The target is peptidylprolyl isomerase from Chryseobacterium.

Target sequence: MKKLFLVLSLFAVSFAMAQNVTKVEIQNPAMDVATPIAKDKIELYNQSFSKFVSALKASDKNAVSGLISEKVKNLVNEKMIQTLSGGISFDRKTEVYLSGYQKLIDNQTYPAIQYKYEDDKQNPPRDLITVIFENDGKILGVKPDYSK

Starting antibody Fv, with the heavy and light chains each numbered sequentially: VH: QVQLQQSDAELVKPGASVKISCKASGYTSDDELIHWVKQKPEQGLEWIGYIILANGNTKYNEKFKGKATLTADKSSSTAYMQLNSLTSEDSAVYFCKMGDDFYWGQGTTLTVSS VL: DIVMTQSQKFMSTSLGNRVSVTCKASQNAGRQLAWFQQKPGQSPKTLIYSIRYRHSGVPDRFTGSGSGTDFTLTINNVQSEDLAEYFCQQRSWFPVTFGGGTKLEIK

Structure prediction before any mutation:
Amino acid sequence: MKKLFLVLSLFAVSFAMAQNVTKVEIQNPAMDVATPIAKDKIELYNQSFSKFVSALKASDKNAVSGLISEKVKNLVNEKMIQTLSGGISFDRKTEVYLSGYQKLIDNQTYPAIQYKYEDDKQNPPRDLITVIFENDGKILGVKPDYSK
Amino acid sequence: QVQLQQSDAELVKPGASVKISCKASGYTSDDELIHWVKQKPEQGLEWIGYIILANGNTKYNEKFKGKATLTADKSSSTAYMQLNSLTSEDSAVYFCKMGDDFYWGQGTTLTVSS
Amino acid sequence: DIVMTQSQKFMSTSLGNRVSVTCKASQNAGRQLAWFQQKPGQSPKTLIYSIRYRHSGVPDRFTGSGSGTDFTLTINNVQSEDLAEYFCQQRSWFPVTFGGGTKLEIK
Repeated sequence: MKKLFLVLSLFAVSFAMAQNVTKVEIQNPAMDVATPIAKDKIELYNQSFSKFVSALKASDKNAVSGLISEKVKNLVNEKMIQTLSGGISFDRKTEVYLSGYQKLIDNQTYPAIQYKYEDDKQNPPRDLITVIFENDGKILGVKPDYSK
Repeated sequence: QVQLQQSDAELVKPGASVKISCKASGYTSDDELIHWVKQKPEQGLEWIGYIILANGNTKYNEKFKGKATLTADKSSSTAYMQLNSLTSEDSAVYFCKMGDDFYWGQGTTLTVSS
Repeated sequence: DIVMTQSQKFMSTSLGNRVSVTCKASQNAGRQLAWFQQKPGQSPKTLIYSIRYRHSGVPDRFTGSGSGTDFTLTINNVQSEDLAEYFCQQRSWFPVTFGGGTKLEIK
């Protein structure tokens, strides 16, 4: 088994570089779904993601940066925006598929939501978007994930 | 339903300016992009840029910087495109569109003729 | 800029046949890939969005497929009202770019 440090490093890089699928293996986050996220927090996080998608549609780097956690704000650039824009279908409505909590390499636990597209009738869904949030709704990571 | 109503056809002389309007109704979000597109029969479709009704933010195709100026009046739900220093190359049908790819205006024909 | 190429400028077919309109991107065009139908004298109308999803009211005989750089609009059981020009668009990367169009004639 590869060392945990290497796997976590690749996961963090993959999260920031989410759309470079041919060069980096993208892993689904292992969420703890047993502890529910409060309804008012889900609404806060859904609003943050909706604004993030709108900022991507416009290729608005400043708007994206304003929605991103200070911990990862240095990763916001034109290439990151274009990479994520290529991996998210802007024209399709999303809905919450799974929600829960994700432990990251800093040993902190963060709220996480997996979104599916509303028009995706497969189970499990063909395409997912996993978003990790700060408790205040700032975005720590966005990971589009496609089934084979 | 979202509807986009564009201003009437224009016949103008070279060197003039024209301002084409696009009035939006039936939308639920004013932070959507209103795109402008030029269509010539022999050259197909070209994207000019977008504007957002909510805040007036724009992005332009480099090819149209200096030619086109996009503005918006949120209170009337109207986007505008001004075309400057007109030449025969500007003769085309101009469309606005909203809701990503779903809603197109009826088009505004611009004829630049001496 | 991502160049979208529709190599077939004109296609002719008969009622009931199946036709495929192709669109090739100069580099990965992402997921904001749409197909439009434009009849003479009319505005474009959206057929397919996000590569393969039909817009409301579009008949099932229109399907979209592809990924990366290669995309196809397929029209099954061609009807007389399908006489139109068809073009693709990518909106994943700015500037937004369109294919040159494919005119379908029905004999």

All structures and binding outcomes here are computed by a model, not measured.

Step 1 puts glutamate in place of heavy Leu33 and methionine in place of heavy Lys59, and the pair is predicted to bind worse than the starting design. Leu33 rests against target Ala58, while Lys59 only grazes target Ala58 and Ser59. The model cannot place the variant reliably, so its contacts are unknown. A carboxylate beside alanine's methyl group is a plausible problem, but either change could be responsible. The starting design remains the running best.

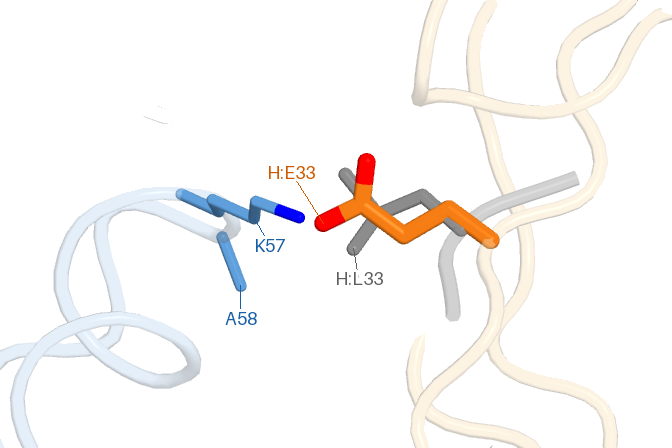
Glutamate (orange) in place of heavy Leu33 (gray), overlaid on the earlier pose, with target Lys57 and Ala58 in blue. In every panel, a dashed line is a polar contact in that particular model; some don't hold up in repeat predictions, and the text doesn't count them.

Step 2, leucine in place of light Trp93, is computed to be favorable and becomes the running best. Both side chains lie against target Gln82, so this CDR-L3 contact apparently does not need a large ring. Elsewhere, heavy Lys59 settles against target Ser59, and light Arg31 loses its salt bridge to target Asp127. These shifts do not clearly explain the gain.

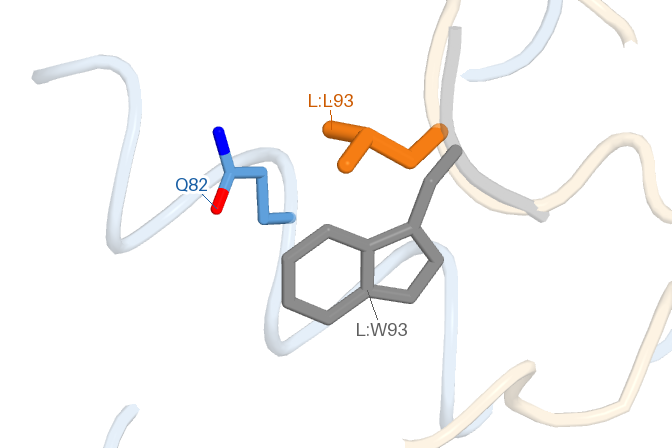
Leucine in place of light Trp93, beside target Gln82.

Step 3 combines tyrosine in place of light Arg31 with asparagine in place of light Phe94, and is expected to give a much weaker binder. In the running best, Arg31 makes a backbone-to-backbone hydrogen bond with target Gly86, lies along Gly86, Gly87 and Tyr146, and hydrogen-bonds to that tyrosine. Phe94 covers target Ala58 and Ser59. Separate patches are altered at once, and without a dependable structure this step cannot divide the blame.

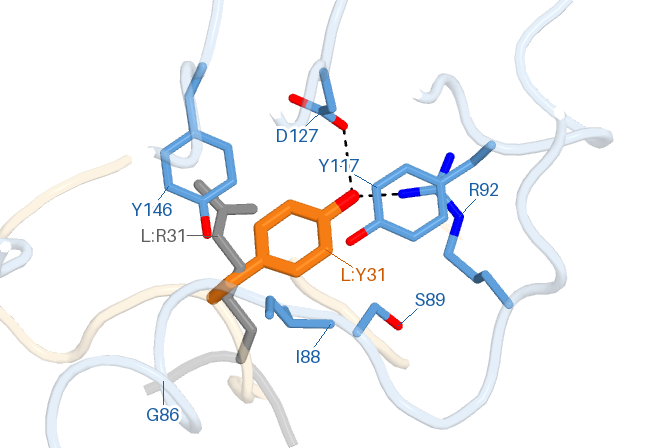
Tyrosine in place of light Arg31, with target residues including Gly86, Asp127 and Tyr146.

In step 4, serine in place of heavy Tyr50 and glycine in place of light Ser50 are together strongly disfavored by the calculation. Heavy Tyr50, in CDR-H2, presses on target Ala58 and hydrogen-bonds to its backbone, whereas light Ser50 only skims target Ser89, Asp91 and Arg92. The variant's binding mode is uncertain. Serine keeps a hydroxyl but is probably too short to do tyrosine's job, and glycine may also loosen CDR-L2.

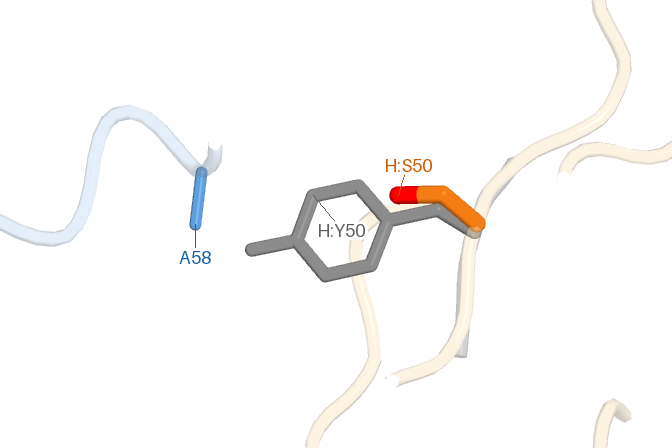
Serine in place of heavy Tyr50, overlaid on the earlier pose beside target Ala58.

Step 5 tries tyrosine in place of light Ser92, which is predicted to bind about as well as the running best and is not kept. The serine hardly reaches target Ser85. The tyrosine lies against target Gln82, Ser85 and Gly86 and hydrogen-bonds to the Gln82 backbone, while heavy Lys59 loses its contact with target Ser59. Extra contact at one position need not produce a net gain.

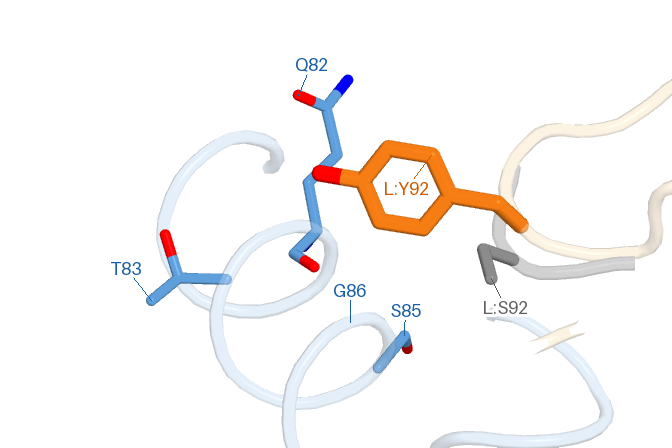
Tyrosine in place of light Ser92, with target Gln82, Thr83, Ser85 and Gly86.

Step 6 takes asparagine in place of light Phe94 alone, and it is far inferior by the score. No trustworthy complex emerges, but a small polar amide is presumably a poor substitute for the ring covering target Ala58 and Ser59. This change suffices for a large loss, so step 3 says little about tyrosine at light position 31.

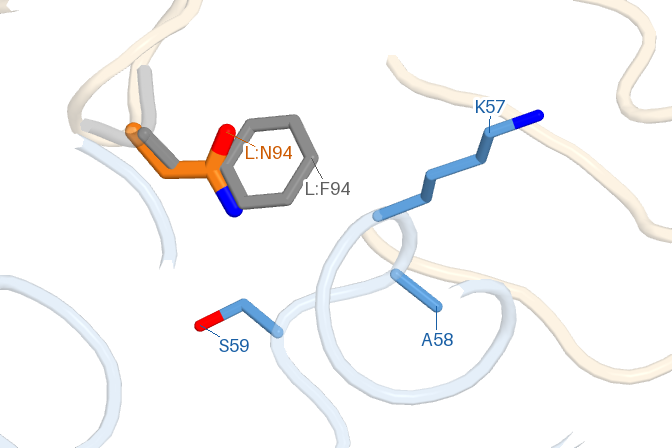
Asparagine in place of light Phe94, overlaid on the earlier pose with target Lys57, Ala58 and Ser59.

Step 7, with alanine in place of heavy Tyr50 and leucine in place of heavy Asp101, is predicted to bind far worse. Asp101, in CDR-H3, sits near the similarly charged target Asp91, so a neutral residue could ease repulsion. Alanine, however, has neither the ring nor the hydroxyl that Tyr50 offers target Ala58. The new arrangement is unresolved. Together with step 4, this suggests that Tyr50 matters, though neither step isolates it.

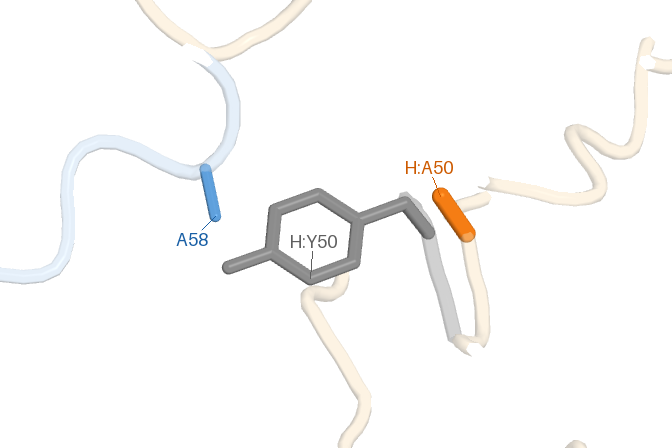
Alanine in place of heavy Tyr50, with target Ala58.

Step 8 introduces isoleucine in place of light Tyr53, a change computed to be highly unfavorable. This CDR-L2 tyrosine both lies against target Arg92 and hydrogen-bonds to it. The model finds no convincing placement for the variant, but the chemistry suggests a reason: isoleucine offers arginine neither a flat aromatic face nor a side-chain hydrogen bond.

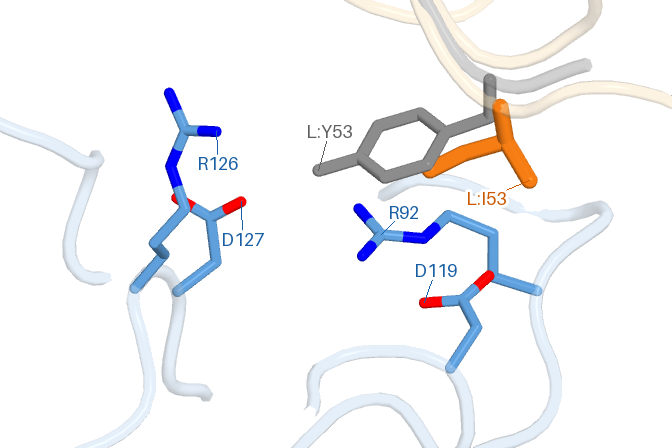
Isoleucine in place of light Tyr53, with target Arg92, Asp119, Arg126 and Asp127.

With phenylalanine in place of heavy Leu33, the step 9 design is expected to be a much weaker binder. Leucine's contact from CDR-H1 to target Ala58 is nonpolar, yet keeping the position hydrophobic is not enough. The larger, rigid ring may fit poorly, although the predicted complex is too uncertain to establish a clash.

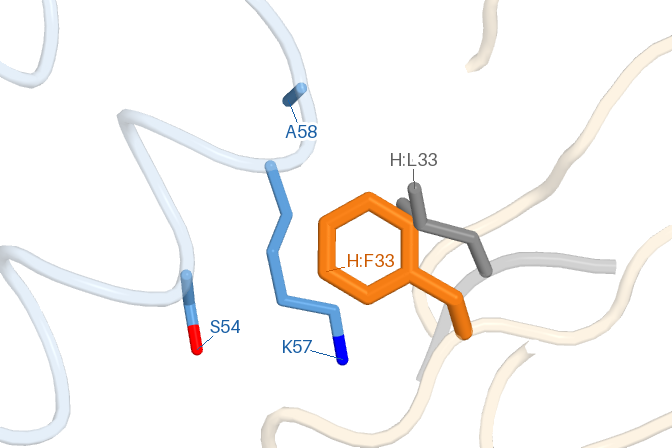
Phenylalanine in place of heavy Leu33, with target Ser54, Lys57 and Ala58.

Step 10 pairs tyrosine in place of light Arg31 with tryptophan in place of light Phe94, and the calculation strongly disfavors it. The new contacts cannot be read reliably. Tryptophan may be too bulky over target Ala58 and Ser59, tyrosine may fail to replace arginine's contacts around target Gly86 and Tyr146, or both.

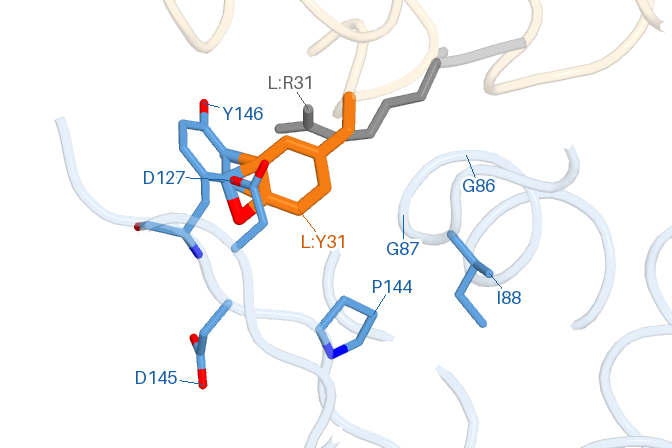
Tyrosine in place of light Arg31, with target residues including Gly86, Gly87 and Tyr146.

Step 11 uses threonine in place of heavy Asp100 and tyrosine in place of light Arg31, and is predicted to bind much worse. Asp100 sits close to the negative charge of target Asp91, but it also forms a salt bridge with target Lys57, which threonine cannot make. The model settles on no clear binding mode. Every variant with tyrosine at light position 31 has fared badly, but always alongside another change that could account for it.

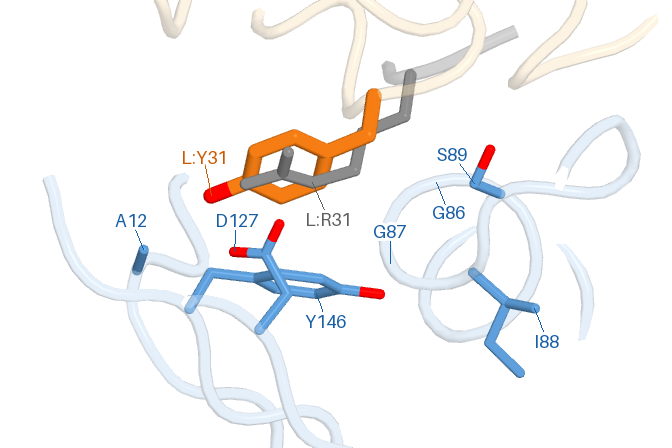
Tyrosine in place of light Arg31, with target residues including Gly86, Ser89 and Tyr146.

In step 12, glycine in place of heavy Leu33 plus arginine in place of light Tyr53 is far inferior by the score. Glycine removes the side chain that meets target Ala58, and arginine would bring a positive charge next to target Arg92. Either could hurt, and there is no reliable structure to decide between them. The running best is still the step 2 design.

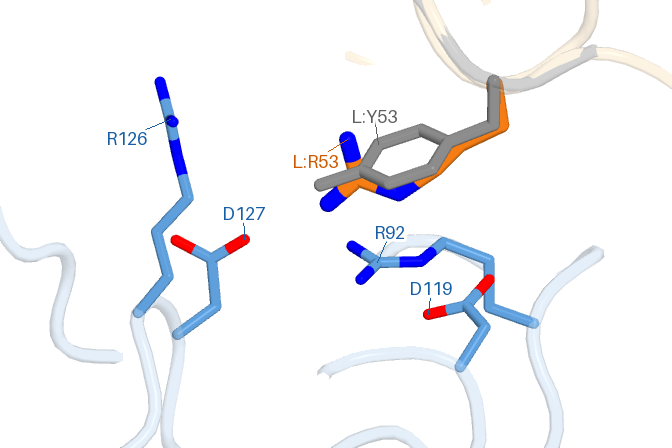
Arginine in place of light Tyr53, overlaid on the earlier pose with target Arg92, Asp119, Arg126 and Asp127.

Step 13 puts tryptophan in place of light Arg31 and tyrosine in place of light Phe94. The pair is predicted to bind far better, and both changes enter the running best. Trp31 keeps the backbone hydrogen bond to target Gly86 and spreads across Gly87, Ile88, Ser89 and Tyr146. Tyr94 still covers target Ala58 and Ser59 and adds a hydrogen bond to the Lys57 backbone.

Other residues adjust too. Light Ser50 now hydrogen-bonds to target Ser89 and meets Arg92, light Arg52 gains a salt bridge to target Asp127, and heavy Lys59 loses contact with target Ser59. A broad indole plausibly suits the exposed backbone of a glycine-rich stretch, while tyrosine adds a polar tip to a ring that already fits. Neither change can be credited alone.

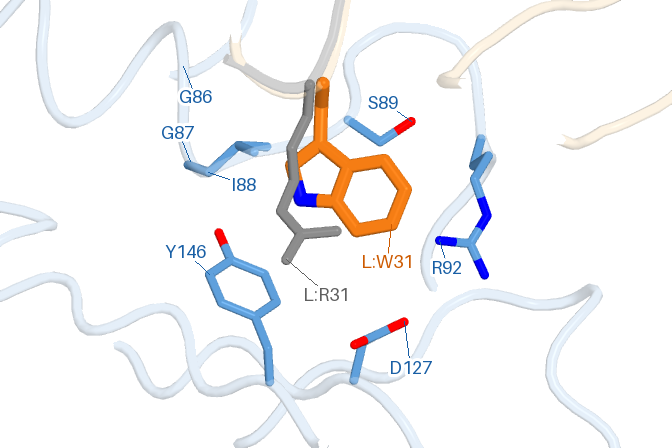
Tryptophan in place of light Arg31, with target residues including Gly86, Gly87, Ile88, Ser89 and Tyr146.

Step 14, serine in place of light Gly30 with methionine in place of light Tyr53, is computed to be very unfavorable against the new running best. Where Gly30 only brushes target Gly86, Ser30 rests on it and hydrogen-bonds to its backbone, but light Trp31 loses its own bond to that residue. Met53 stays against target Arg92 and Asp119 without tyrosine's hydrogen bond, and light Tyr49 loses contact with Arg92. Losing Tyr53 is a likely cost, as in step 8, though the disturbance in CDR-L1 may contribute.

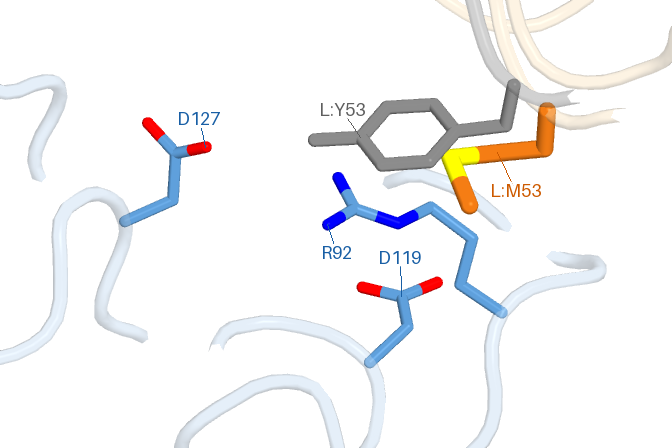
Methionine in place of light Tyr53, with target Arg92, Asp119 and Asp127.

Step 15 brings methionine in place of heavy Ile34 and asparagine in place of light Gln32, and the calculation favors the pair, so both are kept. Heavy position 34 has no steady target contact before or after. Asn32, like glutamine, hydrogen-bonds to the backbone of target Ser85, Ile88 and Phe90 and lies against Phe90. Light Tyr94 now also leans on target Lys57. The shorter amide or internal repacking may subtly improve the fit, but the contacts do not settle the cause.

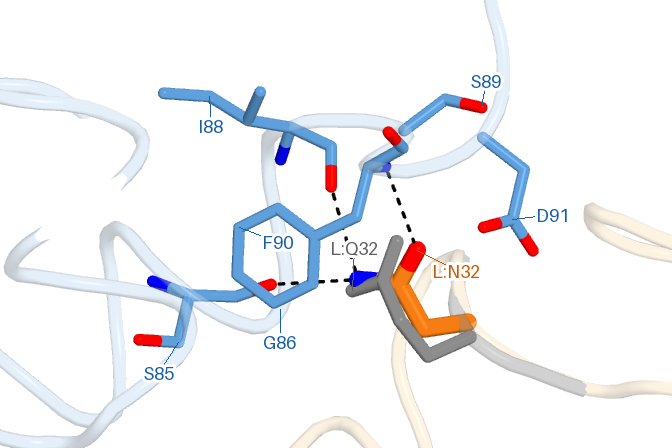
Asparagine in place of light Gln32, with target residues including Ser85, Ile88 and Phe90.

The step 15 design is the best overall. It carries heavy Met34 and light Trp31, Asn32, Leu93 and Tyr94, has a confidently modelled interface, and is predicted to bind far better than the start.

Final sequence: VH: QVQLQQSDAELVKPGASVKISCKASGYTSDDELMHWVKQKPEQGLEWIGYIILANGNTKYNEKFKGKATLTADKSSSTAYMQLNSLTSEDSAVYFCKMGDDFYWGQGTTLTVSS VL: DIVMTQSQKFMSTSLGNRVSVTCKASQNAGWNLAWFQQKPGQSPKTLIYSIRYRHSGVPDRFTGSGSGTDFTLTINNVQSEDLAEYFCQQRSLYPVTFGGGTKLEIK

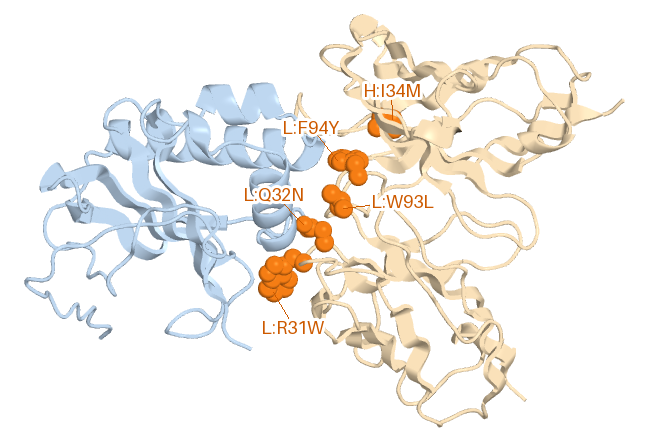
The whole final complex, with the target pale blue, the binder pale orange and the side chains that differ from the start as orange spheres.

For this target, the predictions favor aromatic cover combined with hydrogen bonds to exposed backbone. Along target Ser85 to Phe90, that means tryptophan at light 31 and an amide at light 32. Around target Lys57 to Ser59, it means tyrosines at light 94 and heavy 50, leucine at heavy 33, and an aspartate at heavy 100 to pair with the lysine. Target Arg92 is best served by light Tyr53, and leucine is preferred to tryptophan at light 93. Light Arg91 and Arg52 form salt bridges with target Asp91 and Asp127, respectively, though neither is varied.

The clearest things to avoid, each disfavored on its own, are asparagine at light 94, isoleucine at light 53 and phenylalanine at heavy 33. Paired changes also argue, less firmly, against shrinking heavy Tyr50, putting glutamate or glycine at heavy 33, and using tyrosine at light 31.